# Reading side-chain swaps in a minibinder against a putative bacterial acetyltransferase

The target acetyltransferase: MEEIQYKKLDADCFNTHSLDSFVRHQAVTECWREVDHKWVLVPNPFVENWTIEQCREVAGDIVQHMNQDQTGFGAFDGERISGFATVSHDIFGESANYVELVCFQVSEEYRHRGIGRKLFTMICEEAMQLGADKLYISGHSSKESQAAYQALGCRHADEINEILAEKEPFDVQLEYIL

The starting 75-residue minibinder: MTLIQYEFKIQKLKQEAQEYINDIIWLIEELKKNSANERLRKIYEKAIKKFKKQLKKAEEEVEEFERKAEEEYGQ

Structure prediction before any mutation:
């Protein structure tokens, strides 16, 4: 049994092909929607999958931003990346100093092993070093994703970043107090 | 934008459109179940109107990005 190694992403451990074996598969059945200021679960069956080309596009974006205007962490099972998370260096907000959790993914076969929680902790530590008061999270509206964010201690954001909210109109806008 | 970036954006917009369609269908069924409740009927009718507008916007964006990709890559 190999131990998961957690590393800051850099050119020594991460490149534009590092996500080629990453399984981004999620079967979704219900999603949260806000109707009349109340949150309700709505049937919305679909499956999210990334093609290898999409994995390379995501990896390319990470390579472009890592150690420039973002910091990333990866969970490695040998040379295989089982999960990753990135945080932006840009501080924003009027009520608090927010930084965005930009990417946060754990490969399907590695889920429920504490990898997501460990990556989230590393992101929080980085965010505090950047001088932030809160993480800002535009989170997927699926029942499962929201349950995972709630288990990590996230709550609905007190202050909405309209640019980020408009990028993903179905996402739930969340925050985490550092 | 690269061809892959166009395709990714188009796929995302098509998925958004489908999610609006699914939401509209669900709201219509809830409206039928609650037709005697004036307050809920008005809430659901307003939400349907909003989501239909957003669906139309998403469909227009798909057409725009498909047109741009065709102009740049000759498909």
């Amino acid at each position: 049994m190999e131990e998961i190694q957690y590393k800051k992403l850099d050119a020594d451990c991460f490149n534009t092909h590092s996500l080629d074996s990453f399984v981004r598969h999620q079967a979704v059945t219900e999603c949260w929607r806000e109707v009349d200021h109340k949150w309700v679960l709505v049937p919305n069956p679909f499956v999210e999958n990334w093609t290898i080309e999409q994995c390379r596009e995501v990896a390319g974006d990470i390579v472009q931003h890592m150690n420039q205007d973002q910091t990333g962490f990866g969970a490695f099972d040998g040379e295989r990346i089982s999960g990753f998370a990135t945080v932006s260096h840009d501080i924003f907000g009027e009520s608090a100093n927010y930084v965005e959790l930009v990417c946060f993914q754990v490969s399907e076969e590695y889920r429920h092993r504490g990898i997501g929680r460990k990556l989230f902790t590393m992101i929080c530590e980085e965010a505090m070093q950047l001088g932030a008061d809160k993480l800002y999270i535009s989170g997927h509206s699926s029942k499962e994703s929201q349950a995972a964010y709630q288990a990590l201690g996230c709550r609905h954001a007190d202050e909405i970043n309209e640019i980020l909210a408009e990028k993903e109109p179905f996402d739930v806008q969340l925050e985490y107090i550092l | 934008m690269t061809l892959i970036q166009y395709e990714f954006k188009i796929q995302k917009l098509k998925q958004e459109a489908q999610e609006y369609i699914n939401d509209i269908i669900w709201l219509i069924e809830e409206l039928k179940k609650n037709s005697a409740n004036e307050r809920l009927r008005k809430i659901y009718e307003k939400a349907i109107k909003k989501f239909k507008k957003q669906l139309k916007k998403a469909e227009e964006e798909v057409e725009e990005f498909e047109r741009k990709a065709e102009e740049e890559y000759g498909q």

The site on the target had three parts. A stretch of strands and loops ran from R33 to F46, mixing the charged R33 and D36 and the polar N44 with the nonpolar V35, V40, V42 and P43. A second patch spanned K167 to F170, and a helix presented E53, Q54 and E57. The binder laid its first helix across all three, while its second helix reached target D36.

All structures here were predicted, and every verdict on binding was computed from them rather than measured. Each round changed the best design so far, called the current lead.

## Round 1: E19D

Binder E19, midway along the first helix, formed a salt bridge with target R33, hydrogen-bonded to N44 and rested against N44 and F170. Predicted binding by the E19D variant trailed that of the starting design, which remained the current lead.

D19 kept only the contact with target F170, and binder I4 lost touch with target E53. Aspartate is one carbon shorter than glutamate and, in this version of the binder, apparently fell short of its polar partners.

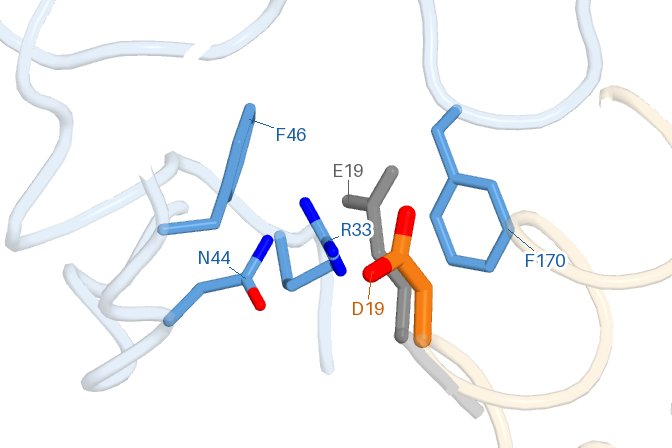
E19D near target R33, N44, F46 and F170, with the old side chain in gray, the new one in orange and target residues in blue. The close-ups each come from a single predicted structure, whose polar contacts are dashed; the description keeps to bonds found in a majority of the models.

## Round 2: I4R

Binder I4, near the start of the first helix, lay against target E53. Computed binding for I4R was essentially unaltered, and the swap was not kept.

The arginine only grazed E53 and formed no salt bridge, while binder Q5 and Q11 lost their hydrogen bonds to the target helix. Opposite charges need not pair just because they are neighbors.

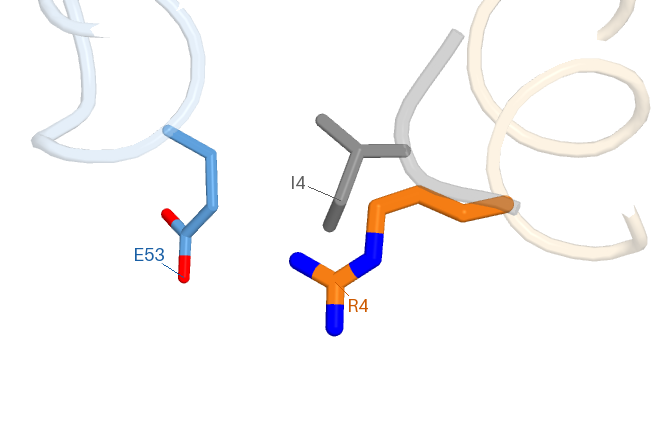
I4R beside target E53.

## Round 3: D23E

Binder D23, on the first helix, leaned on target R33 and formed a salt bridge with it. With D23E in place, recognition of the target was predicted to deteriorate sharply, so the swap was dropped.

The variant could not be placed reliably on the target, leaving no contacts to explain the loss. Preserving the negative charge was evidently not enough.

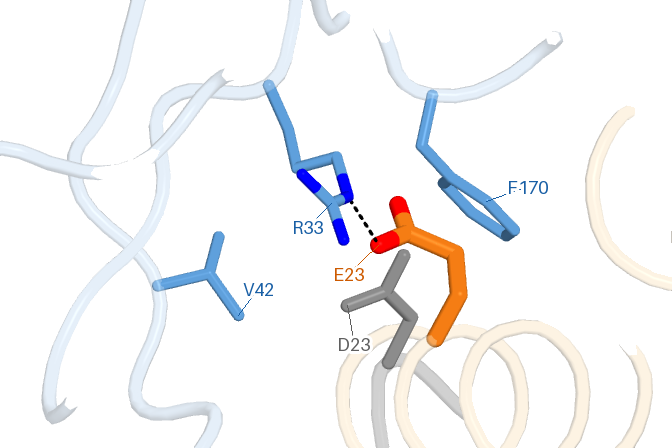
D23E with target R33, V42 and F170.

## Round 4: F8N

The ring of binder F8, early in the first helix, covered target Q54 and E57. F8N registered as no real change in predicted binding, and the current lead stood.

N8 still touched Q54 and gained a hydrogen bond to E57, while binder Q5 and Q11 lost theirs. The gains and losses may have roughly cancelled.

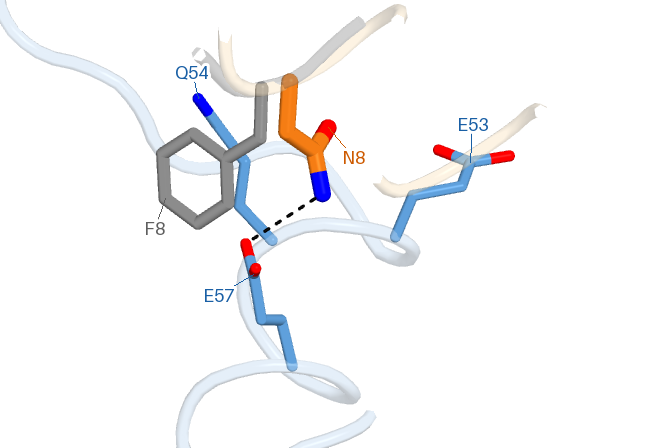
F8N facing target E53, Q54 and E57.

## Round 5: I43H

Binder I43, on the second helix, sat against the target's loop residue D36. Modelled binding by the I43H variant fell behind that of the current lead, so isoleucine stayed.

No dependable bound arrangement emerged. The rigid histidine ring may fit poorly beside this loop, but there were no contacts to support that guess.

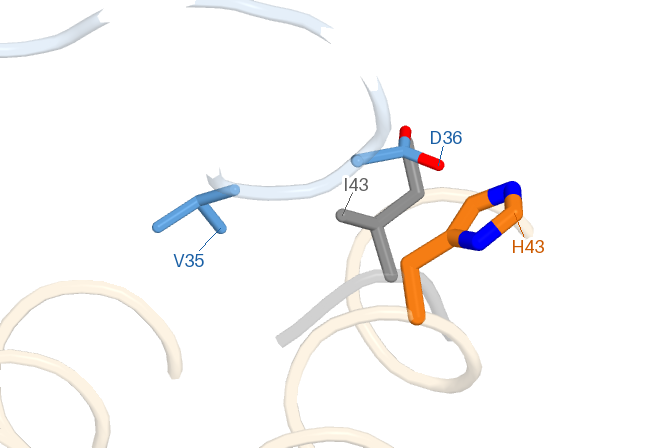
I43H next to target V35 and D36.

## Round 6: W26V

Binder W26, late in the first helix, spread over target V40, V42 and P43. Much weaker binding was computed for W26V, and it was discarded.

The variant's position on the target was uncertain. Valine is also hydrophobic, but it probably cannot cover the nonpolar strand surface that tryptophan's broad rings buried, and it is less at home in a helix.

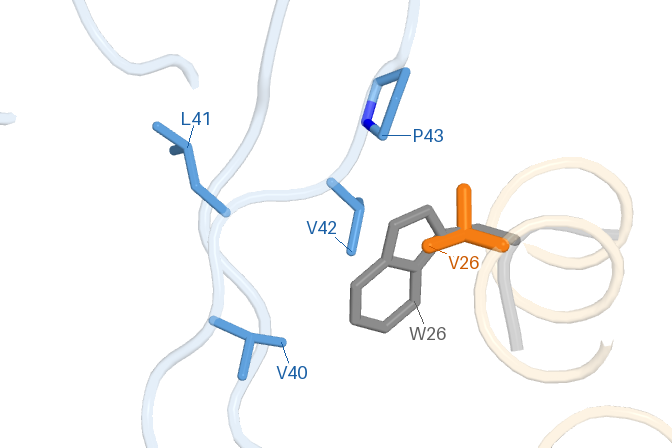
W26V over target V40, L41, V42 and P43.

## Round 7: D23L

This swap replaced binder D23, the salt-bridge partner of target R33, with a nonpolar leucine. With D23L made, recognition was expected to improve greatly, and the variant became the current lead.

L23 nestled against target R33 and V42. Binder L27 now reached target V35, and binder E16 no longer sat close to the like-charged target E168. The spot probably favors nonpolar packing, since arginine offers a hydrocarbon stem as well as a charge and a valine lies alongside it.

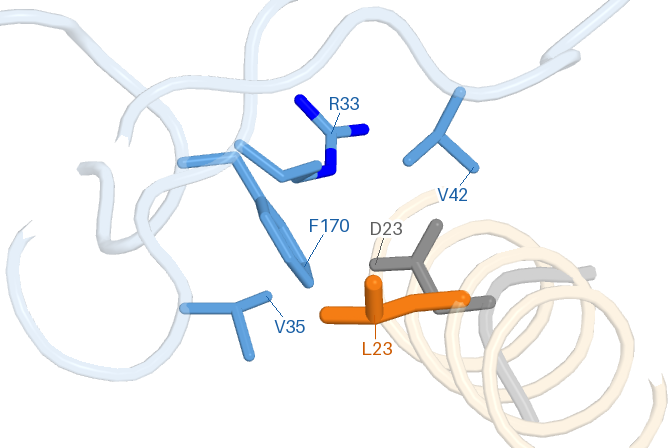
D23L among target R33, V35, V42 and F170.

## Round 8: F8A

Binder F8, lying on target Q54 and E57, was trimmed to alanine. The prediction marked a regression from the current lead, and F8 was retained.

A8 made no consistent contact with the target, and binder Q11 lost its hydrogen bond to Q54. Since asparagine had been tolerated, the position seemed to need reach more than an aromatic ring.

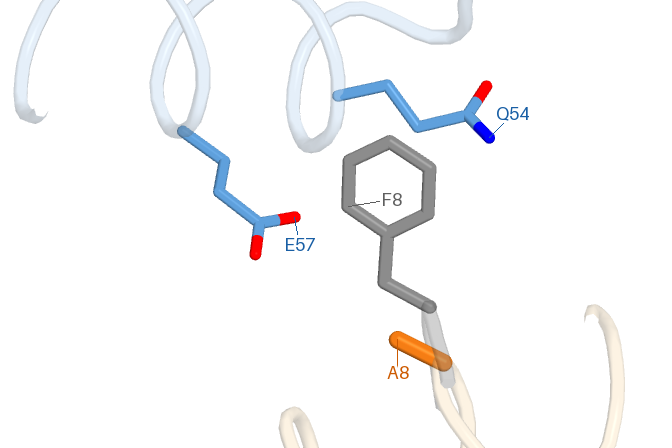
F8A opposite target Q54 and E57.

## Round 9: E16R

Binder E16, in the middle of the first helix, touched target P169 and F170. Predicted binding by the E16R variant surpassed that of the current lead, and the swap was carried forward with D23L.

R16 kept both contacts, adding a salt bridge to target E168 and a hydrogen bond to the backbone of K167. Its long stem likely preserved the packing while its positive tip complemented the acidic loop.

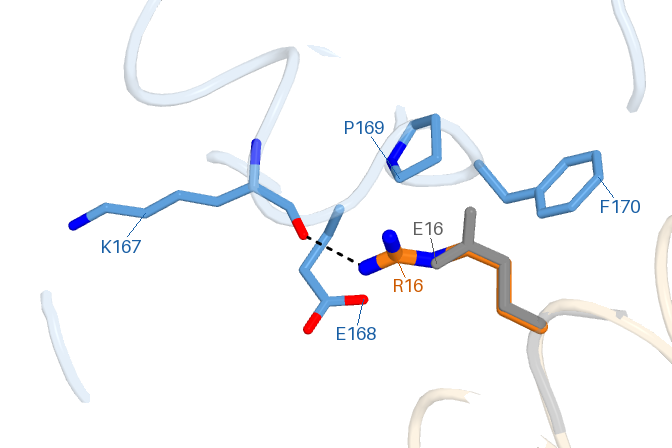
E16R alongside target K167, E168, P169 and F170.

## Round 10: R16P and E19R

Two swaps came together, at binder R16, which engaged target K167 through F170, and binder E19, which engaged target R33, N44 and F170. Computed binding for the pair was far weaker, and neither was kept.

P16 merely brushed F170. R19 still touched F170 but brought a positive charge close to R33, and binder Q5 and Q11 lost contacts with the target helix. Proline could have distorted the binder's helix, and the arginines could have repelled each other, but the two effects cannot be separated here.

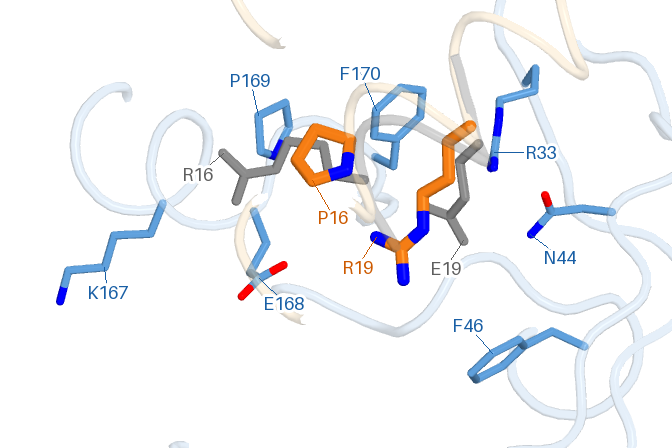
R16P and E19R with target R33, N44, F46 and K167 through F170.

## Round 11: L27Q

Binder L27, late in the first helix, rested on target V35. Under L27Q, recognition was predicted to deteriorate severely, so leucine stayed.

Q27 hardly reached V35. A polar amide is a poor partner for valine, and the size of the loss suggested that this hydrophobic contact mattered, although leucine may also have supported the binder's own fold.

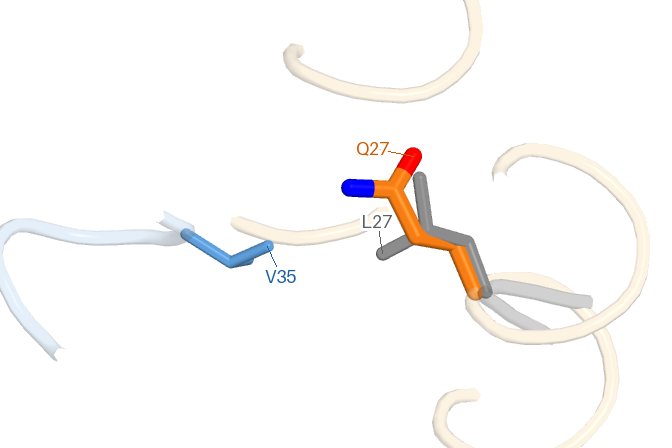
L27Q beside target V35.

## Round 12: T2R

Binder T2, in the loop before the first helix, made only glancing contact with target E57. T2R came in about level with the current lead in predicted binding and was not adopted.

R2 formed a salt bridge with E57, but packing was lost between binder Q5 and target E57 and between binder W26 and target P43. Those losses may have offset the gain, or a bridge from a chain end may be worth little.

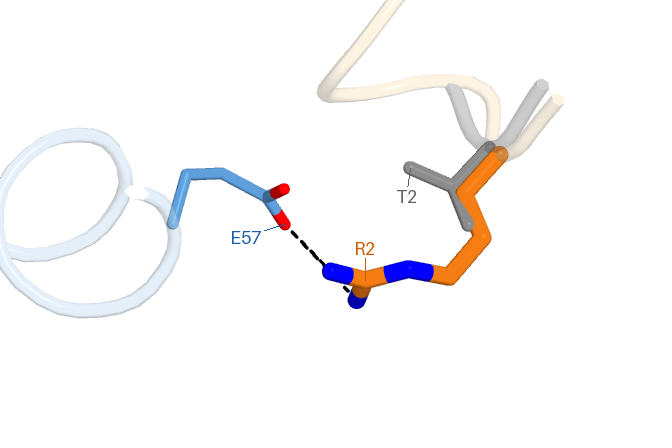
T2R near target E57.

## Round 13: F8L and E19D

In the current lead, binder F8 touched target Q54, E57 and V58, while binder E19 engaged target R33, N44 and F170. Modelled binding by the variant with both F8L and E19D exceeded that of the current lead, and both swaps were carried forward.

L8 lay against Q54 and E57. This time D19 kept the R33 salt bridge and the N44 hydrogen bond, as well as touching F170. Binder K12 gained packing against target E168, while binder Q11 lost its bond to target Q54.

Neither swap can be credited alone. E19D had fared worse by itself in the starting design, so its effect may depend on how the surrounding residues seat the helix.

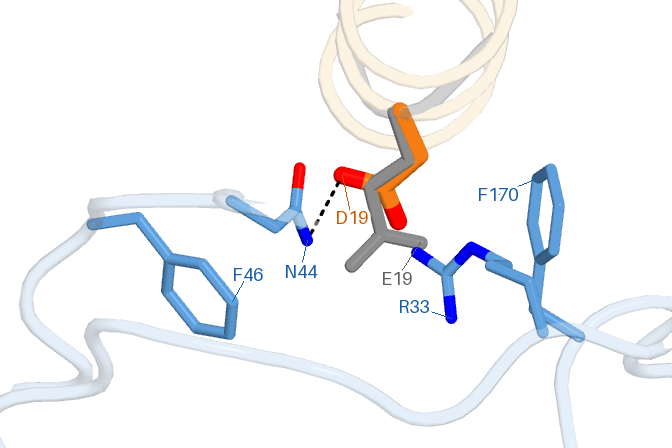
E19D with target R33, N44, F46 and F170.

## Round 14: L23F

Binder L23 sat against target R33 and V42. For L23F, computed binding was about the same, and leucine remained.

F23 also reached target V35 and F170, and binder R39, Y44 and F51 gained target contacts. However, binder D19 lost its salt bridge, and binder K12 and R16 lost some packing. The larger ring seemed to suit the nonpolar spot while trading some interactions for others.

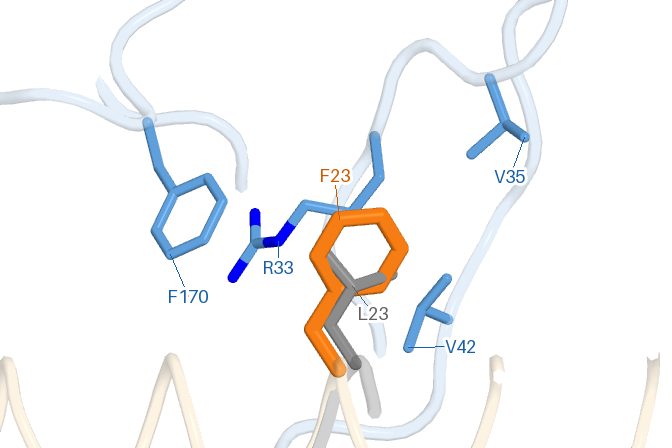
L23F among target R33, V35, V42 and F170.

## Round 15: I43N

Binder I43 still leaned on target D36 from the second helix. With I43N, recognition was expected to continue largely unaltered, and the swap was not kept.

N43 preserved the contact and added a hydrogen bond to D36. Binder Y44 reached target V35, while binder K12 and R16 lost some packing. The new bond may have gained little because both partners could otherwise bond to water.

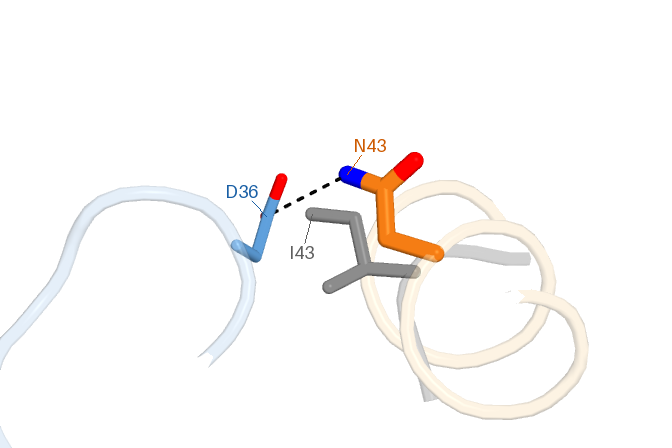
I43N next to target D36.

## Round 16: K12N

Binder K12, on the first helix, lay against target E168 and formed a salt bridge with it. The prediction for K12N showed no appreciable change from the current lead, so lysine stayed.

N12 hydrogen-bonded to E168 instead. A neutral polar partner apparently sufficed, perhaps because binder R16 already supplied a positive charge there.

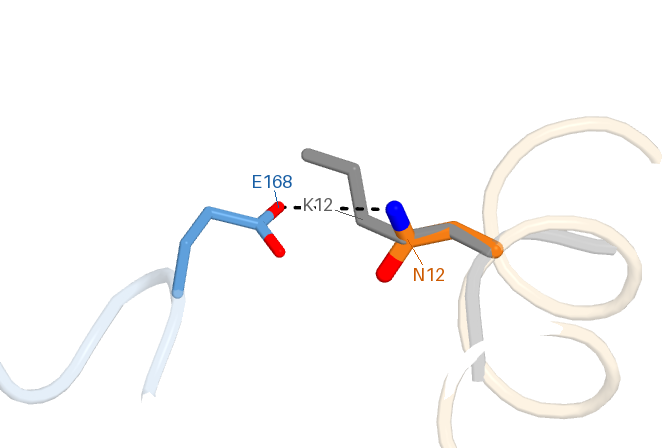
K12N beside target E168.

## The resulting design

The best design overall was the variant from round 13, carrying F8L, E16R, E19D and D23L. It was predicted to bind far better than the starting design, and its interface was modelled with confidence.

Its sequence: MTLIQYELKIQKLKQRAQDYINLIIWLIEELKKNSANERLRKIYEKAIKKFKKQLKKAEEEVEEFERKAEEEYGQ

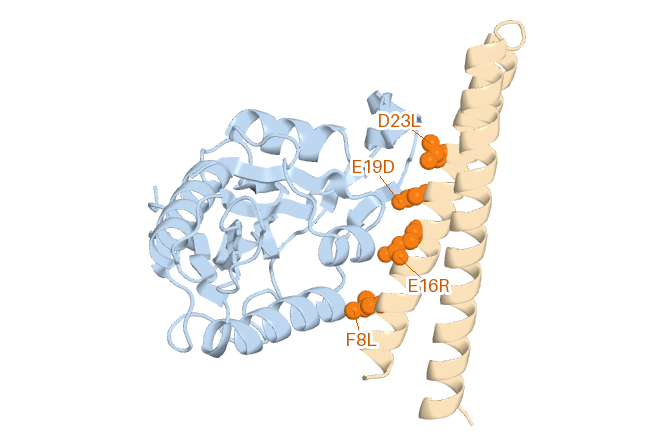
The whole final complex, with the target in pale blue, the binder in pale orange and the side chains that differ from the start as orange spheres.

## What this target wants from a binder

The predictions favored an interface carried by the binder's first helix, with a hydrophobic patch over the target's strands. That meant leucine or phenylalanine at binder position 23 against target R33 and V42, tryptophan at 26 over target V40, V42 and P43, and leucine at 27 on target V35.

Beside that patch, they favored complementary charges: arginine at binder position 16 for target E168 and the K167 backbone, and an acidic residue at 19 seated to reach target R33 and N44. Binder position 8 needed a side chain long enough to meet the target helix. Positions 2, 4, 12 and 43 of the binder each tolerated a polar or charged replacement without gaining from it.

The predictions argued against an acid at binder position 23, a small side chain at 26, a polar one at 27, alanine at 8, histidine at 43, and the combination of proline at 16 with a positive charge at 19.